Mutating a nanobody against Ribonuclease VapC

The target is Ribonuclease VapC from Bifidobacteriaceae, possibly just one domain of it: MIVLDTNVVSEIISRPKPNEAVRDWIISQPLTDMYLTSITVAELLFGVALLDESRKKQRIKQAVSACIETFRNRTIPFDSRAAPHYAVIVAARQRMGNRIGPQDAMIAAIARSRGMAVATRNVRDFEGTGVELINPWERPRSG

The starting binder is a 112-residue nanobody (VHH): EVQLVESGGGLVQAGGSLRLSCVASGITEISFFMAWYRQPPGNERDWVATIWNVGTVYADSVKGRFTVSRDNAKNTLYLQMNSLEPEDTATYYCWDLIRKIWGQGTLVTVSS

Folding the sequences together gives this model.
């Protein structure tokens, strides 16, 4: 069970030619094993809202809408189950002198509360959160 | 140039069935992330179904009646529509979410 961070989703749905390693990784995952968070949905919609009216905006808006509908029943909200994990994560990162952004902390908290991994390009943003991390851009090989 | 062309639309009585096809040209393989949309007369395009590799999800209004499938050897996406209702009357479009291209659409008219 894997939560997709915003940068993974954006790579697939917003780029003209998605990175090949990310594409291959996404294809290898059963759709039923992949989840979004309400945080990622908000970030995708915000990104669309910032675009000036153009054909590019309409294409991206359509791709975001298709993604939201596809994950309608697999989008996890930030709720009271995630709240204690958020507190632990943010406090731990603050004590280390390495603050975590609120959006990333909420995504990590959601994933941690459900025993899920997080797929992200920026694994450093999630270090020390207690969440298993997968970087689809960089797949280490066991020998 | 990549193009998507839908076919199989037409006039059908309520309770009937149709099979729509979306054929891709200019590529060797349709995208893993494809969708069907429909636009009822005088309305906006509505999402119908998504296929992600082999996984499928459906709008509540068509669940149990419509089935999406793909044939990669033919570069074709299918929409099997059963138990058609007058509310299913629309122009149906296939959408390649990766390449961000629409097909031209095929009209389905369901008469009571």
């Amino acid at each position: 069970m894997i939560v997709l961070d915003t940068n993974v989703v954006s790579e697939i749905i917003s780029r003209p030619k998605p990175n090949e390693a990310v594409r291959d990784w996404i294809i290898s995952q059963p759709l039923t094993d992949m989840y979004l968070t309400s945080i990622t949905v908000a970030e995708l919609l915000f990104g669309v809202a910032l675009l000036d009216e153009s054909r590019k905006k309409q294409r991206i808006k359509q791709a975001v809408s298709a993604c939201i509908e596809t994950f309608r029943n697999r989008t996890i909200p930030f709720d009271s189950r995630a709240a204690p994990h958020y507190a632990v994560i943010v406090a731990a990162r603050q004590r280390m002198g390495n603050r975590i952004g609120p959006q990333d902390a909420m995504i990590a908290a959601i994933a941690r509360s459900r025993g899920m991994a997080v797929a992200t390009r920026n694994v450093r943003d999630f270090e020390g959160t207690g969440v298993e991390l997968i970087n689809p851009w960089e797949r280490p090989r066991s020998g | 140039e990549v193009q998507l062309v839908e076919s199989g639309g037409g006039l059908v009585q309520a309770g009937g069935s149709l099979r729509l096809s979306c054929v891709a040209s200019g590529i060797t393989e349709i995208s893993f992330f494809m969708a069907w949309y429909r636009q009822p007369p005088g309305n906006e395009r509505d999402w119908v179904a998504t296929i992600w590799n082999v996984g499928t999800v459906y709008a509540d209004s068509v669940k149990g009646r419509f089935t999406v499938s793909r044939d990669n050897a033919k570069n074709t996406l299918y929409l099997q529509m059963n138990s058609l209702e007058p509310e299913d009357t629309a122009t149906y479009y296939c959408w390649d979410l990766i390449r961000k291209i629409w097909g031209q659409g095929t009209l389905v008219t369901v008469s009571s």

The site is mostly helical. The target offers hydrophobic side chains (I12, I13, I26, I27, L31, M34) and a stretch carrying R59, Q62, A63, A66, E69 and T70, with R72 in the loop beyond. The nanobody meets it with all three CDRs and part of the framework, whose Y37 hydrogen bonds to target Q62 and whose D60 forms a salt bridge with target R72.

All structures and effects here come from computation, not from experiment. Numbering is sequential along each chain and follows no antibody scheme. Each mutant is built on the baseline, meaning the best design so far.

The first mutant combines F32->V in CDR1 with V57->S in CDR2. The binder's F32 rests against target I12, I26 and I27, and its V57 against target T70. Compared with the baseline, the pair is predicted to make a much poorer binder. No reliable bound structure emerges. Both mutations remove hydrophobic surface, a plausible cause, but their effects can't be separated.

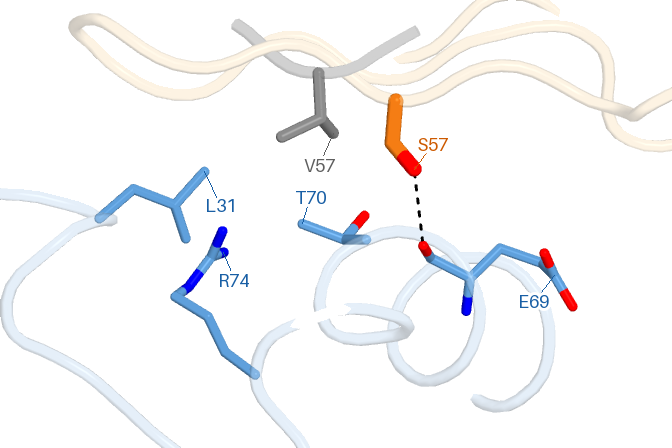
V57->S near target L31, E69, T70 and R74, with the old side chain gray, the new one orange and target residues blue. These views use one predicted model apiece and draw its polar contacts as dashes; the description keeps to bonds found in a majority of the models.

Next come T50->I and N53->Q, both in CDR2. The binder's T50 packs against and hydrogen bonds to target T70, while its N53 only grazes target I27. As modeled, the pair appears to impair binding. I50 contacts target A66 instead of T70, and Q53 skims target I27 and L31. The binder's F32 also loses target I12, and its L97 loses target I13. Isoleucine has no hydroxyl to keep the hydrogen bond, which may explain part of the drop.

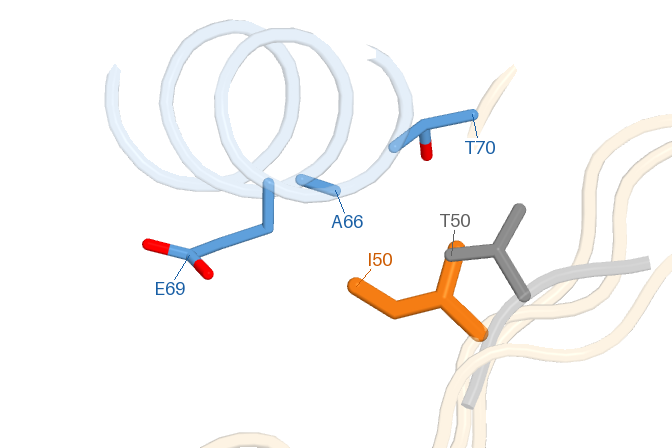
T50->I beside target A66, E69 and T70.

Another mutant pairs F32->Y with N53->D, changing the ring that sits on target I12, I26 and I27 and the asparagine at the fringe of target I27. This variant shows far poorer predicted binding, and its placement on the target is uncertain. A hydroxyl and a negative charge both arrive near greasy side chains, where either could be costly to strip of water.

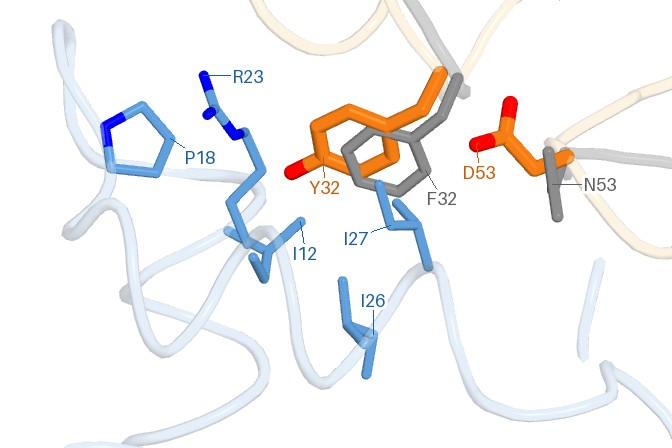
F32->Y and N53->D with target I12, P18, R23, I26 and I27.

F32->S is then tried with L97->Q in CDR3. F32 covers the same three target isoleucines, and the binder's L97 lies against target I13, A63 and A66. In the prediction, these mutations make the binder far inferior to the baseline, again without a trustworthy complex. Two hydrophobic contacts turn polar at once. I suspect the F32 ring matters, although it is never mutated alone.

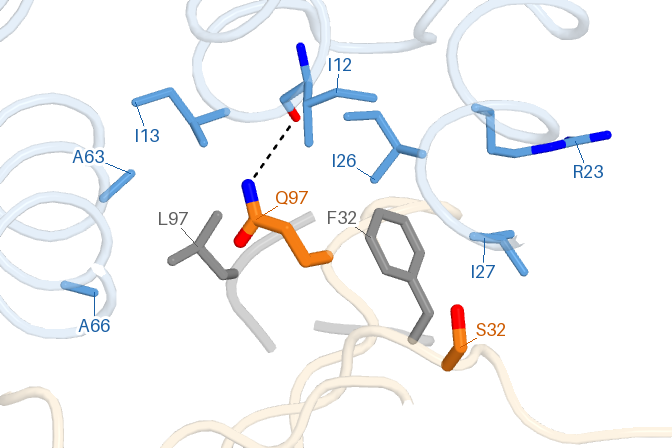
L97->Q and F32->S among target I12, I13, R23, I26, I27, A63 and A66.

The next pair is F33->M in CDR1 and K100->G in CDR3. The binder's F33 brushes target I12, I13 and T70, while its K100 hydrogen bonds to the backbone of target I13 and lies along target R59. Against the baseline, this is predicted to be a much weaker binder, and no dependable docking results. Glycine gives up the entire lysine side chain and may loosen the loop, though F33->M could contribute too.

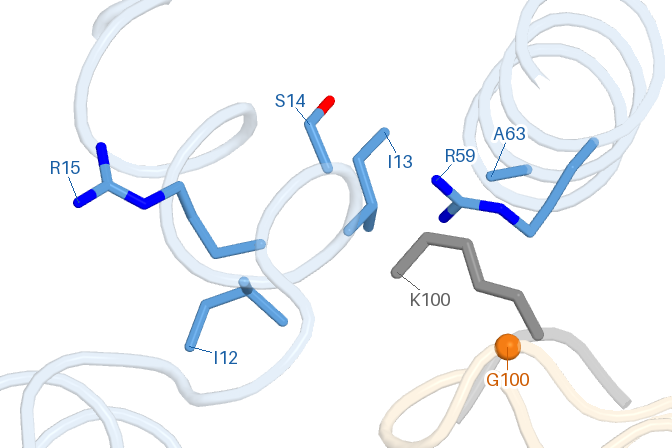
K100->G near target I12, I13, S14, R15, R59 and A63.

G55->D changes a CDR2 glycine that has only glancing contact with target L31. In the model, it appears to enhance binding. D55 packs against target L31 and hydrogen bonds to its backbone, although the binder's F32 slips off target I12. A carboxylate is a good acceptor for a backbone NH, so the gain probably comes from this added polar anchor. The mutant becomes the baseline.

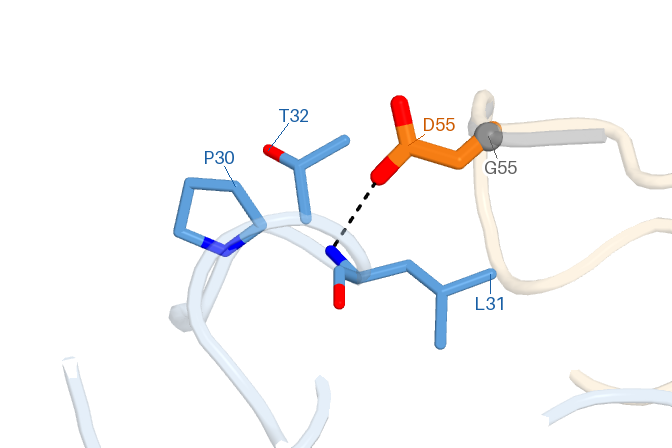
G55->D beside target P30, L31 and T32.

K100->F replaces the lysine that bonds to the backbone of target I13 and now contacts target S14 and R59. The variant shows poorer predicted binding. F100 packs against target I13 and R59 but makes no hydrogen bond. The likely lesson is that a ring with no donor can't substitute for a polar link to the backbone.

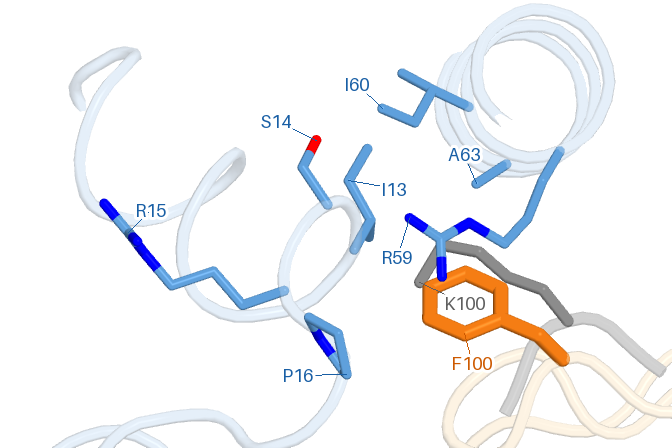
K100->F with target I13, S14, R15, P16, R59, I60 and A63.

V54->R alters a CDR2 residue with no consistent target contact. For binding, it presumably leaves the binder about on par with the baseline. The arginine finds no partner either, which probably explains the indifference, and the binder's I98 loses target P18 at no evident cost. V54 stays.

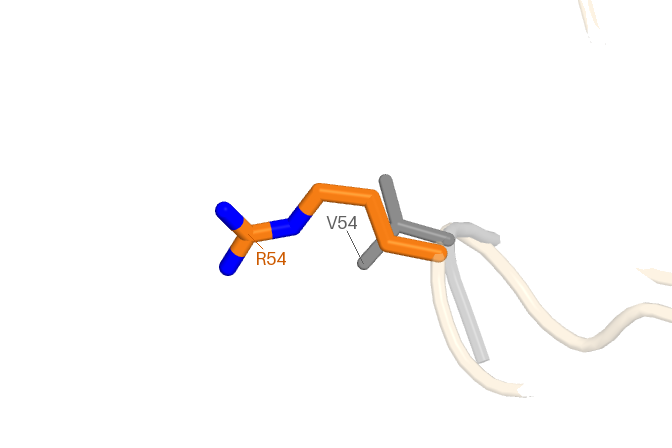
V54->R, with no target residue close enough to draw.

W52->M swaps out the CDR2 tryptophan that sits against target I26, L31, M34 and F71. Relative to the baseline, it is predicted to give a much better binder. M52 keeps the first three contacts and drops target F71. Elsewhere, the binder's F33 gains target I12, its N53 settles against target I27, and its Y37 recovers the hydrogen bond to target Q62. My reading is that a slimmer, flexible side chain still suits this hydrophobic patch while letting the rest of the interface seat better. M52 joins D55 in the baseline.

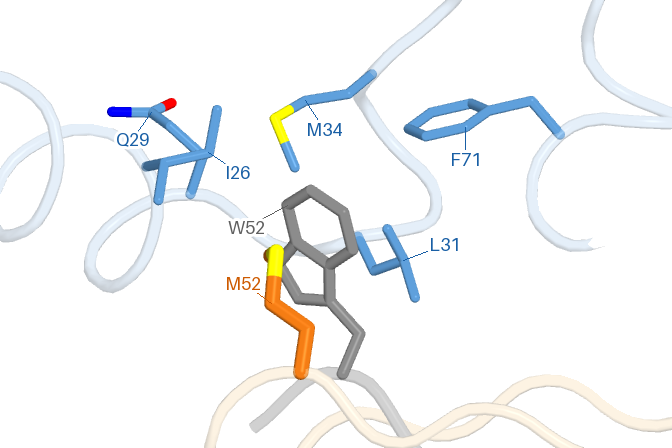
W52->M among target I26, Q29, L31, M34 and F71.

I30->M changes a CDR1 residue that makes no lasting contact with the target. The modeled mutation appears to leave binding essentially unaffected. Methionine stays out of the interface too, so there is probably little to gain or lose, and I30 is retained.

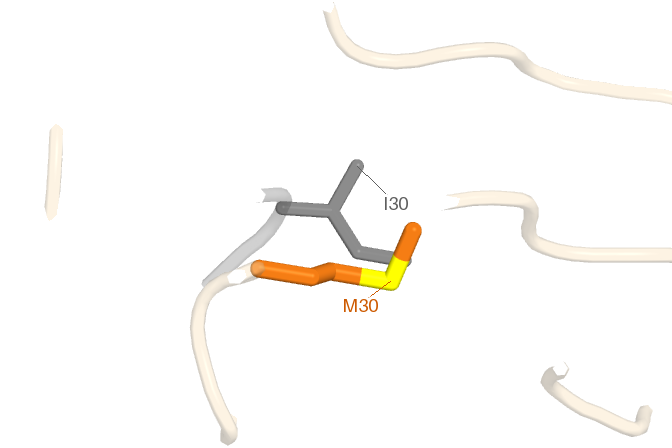
I30->M, with no target residue within drawing range.

M52->F comes together with N53->E. In the baseline, M52 contacts target I26, L31 and M34, and N53 contacts target I27. This variant shows much poorer computed binding. The binder shifts position, F52 keeps only target L31 and M34, and E53 has no stable partner. Also gone are the binder's Y37 bond to target Q62, its D55 packing on target L31 and its W95 contact with target A63. A rigid ring at 52 may fit badly, as the tryptophan result suggests, but the new charge near target I27 could equally be responsible.

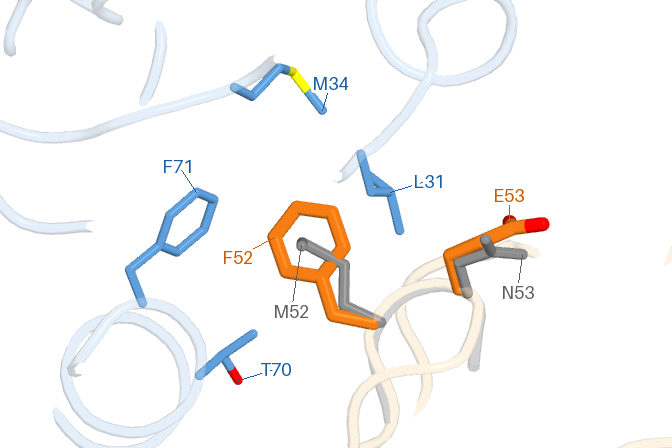
M52->F and N53->E with target L31, M34, T70 and F71, the old binder overlaid on the new pose.

I98->L changes the CDR3 isoleucine that touches target I12 and P18. The binder is expected to be far inferior to the baseline. L98 holds target I12 but misses P18. The binder's Y37 loses its bond to target Q62, its F33 loses target I13 and its K100 loses target A63. In exchange, its L97 reaches target I13 and its Y58 backbone bonds to target R72. Losing P18 seemed harmless in the V54->R mutant, so I would guess that moving the side chain's branch point disturbs how the whole loop sits.

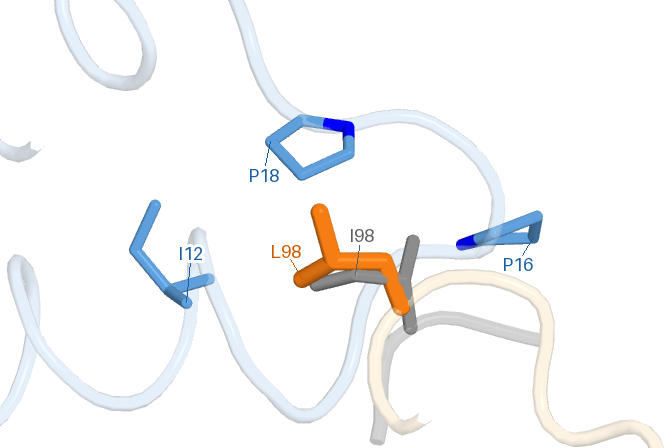
I98->L beside target I12, P16 and P18.

Y58->L in CDR2 is combined with L97->T. The binder's Y58 has no regular target contact, and its L97 now rests on target A66. Against the baseline, the pair is predicted to yield a better binder. L58 stays clear of the target, while T97 packs against target I13 and A63. The binder's F33 trades target I12 for C67, and its M52 loses target I26 and M34. Compact threonine may fit this spot better than leucine or the longer glutamine tried earlier, but an indirect effect of Y58->L can't be excluded. Both mutations are carried forward.

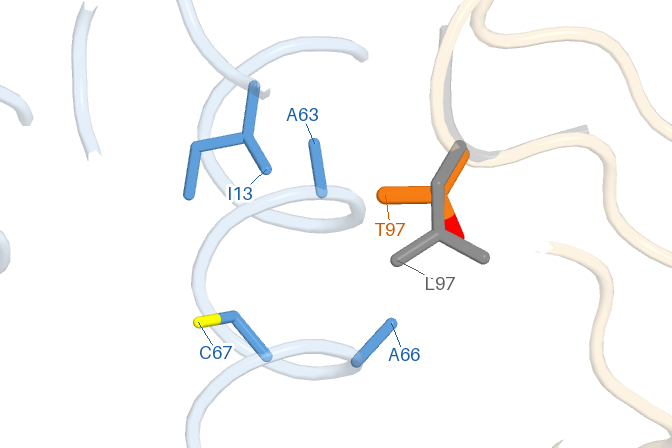
L97->T with target I13, A63, A66 and C67.

K100->H replaces a lysine that by now bonds to the backbone of target I13 and R15 and lies against target S14, R59, I60 and A63. In the model, binding appears roughly unchanged. H100 keeps the I13 bond and the contacts with target R59, I60 and A63, giving up S14 and R15. Unlike phenylalanine, histidine can donate a hydrogen bond, which is probably why it is tolerated. The baseline keeps K100.

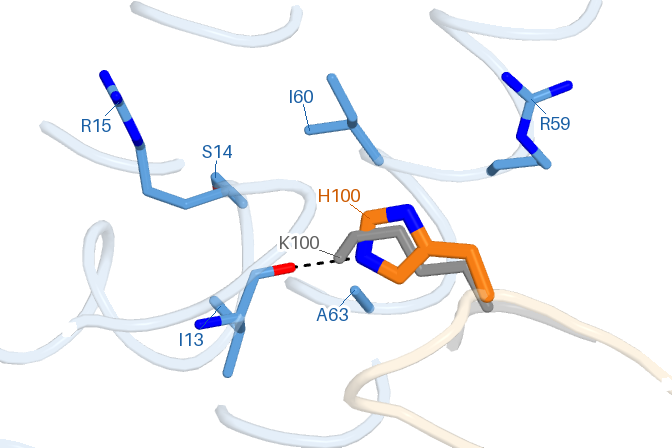
K100->H among target I13, S14, R15, R59, I60 and A63.

T50->Q changes the threonine that both contacts and hydrogen bonds to target T70. The variant shows far poorer predicted binding, with no credible bound arrangement. Glutamine can form hydrogen bonds, so polarity alone seems insufficient. Taken with T50->I, this suggests the position needs a short side chain with a well-placed hydroxyl.

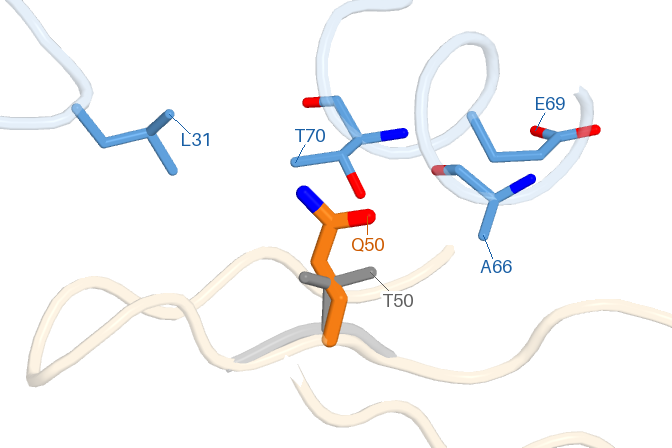
T50->Q near target L31, A66, E69 and T70, with the variant overlaid on the earlier design's pose.

The best design overall carries W52->M, G55->D, Y58->L and L97->T. It has a confidently modeled interface and is predicted to bind far better than the start: EVQLVESGGGLVQAGGSLRLSCVASGITEISFFMAWYRQPPGNERDWVATIMNVDTVLADSVKGRFTVSRDNAKNTLYLQMNSLEPEDTATYYCWDTIRKIWGQGTLVTVSS

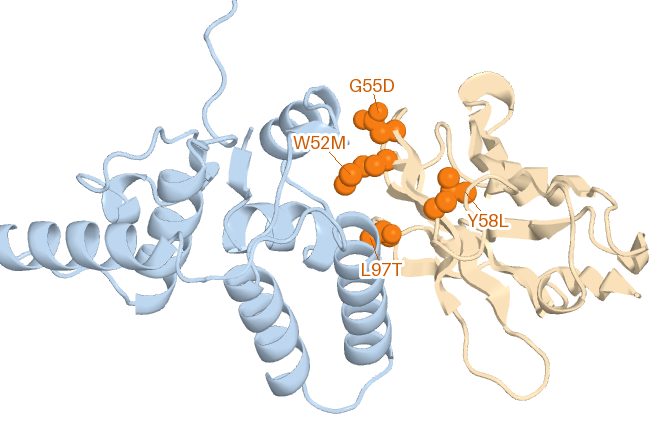
The final complex, with the target pale blue, the binder pale orange and side chains that differ from the start as orange spheres.

For this target, the predictions favor hydrophobic packing held in place by specific polar contacts. On the binder, that means isoleucine at 98 against target I12 and P18, and probably phenylalanine at 32 over target I12, I26 and I27. Position 52 does better with flexible methionine than with tryptophan, and a compact threonine suits 97, at least alongside L58.

The favored polar anchors are the binder's T50 to target T70, its D55 to the backbone of target L31, and a donor such as lysine or histidine at 100 to the backbone of target I13. The framework appears worth preserving, with Y37, W95 and W102 gathered around target Q62, W47 on target E69 and R72, and D60 paired with target R72.

The models argue against lengthening binder residue 50, swapping 98 to leucine or removing the donor at 100. More tentatively, since these come only from paired mutations, they disfavor replacing F32, a ring at 52 and an acid at 53. The substitutions tried at 30 and 54, away from the target, offer no predicted gain.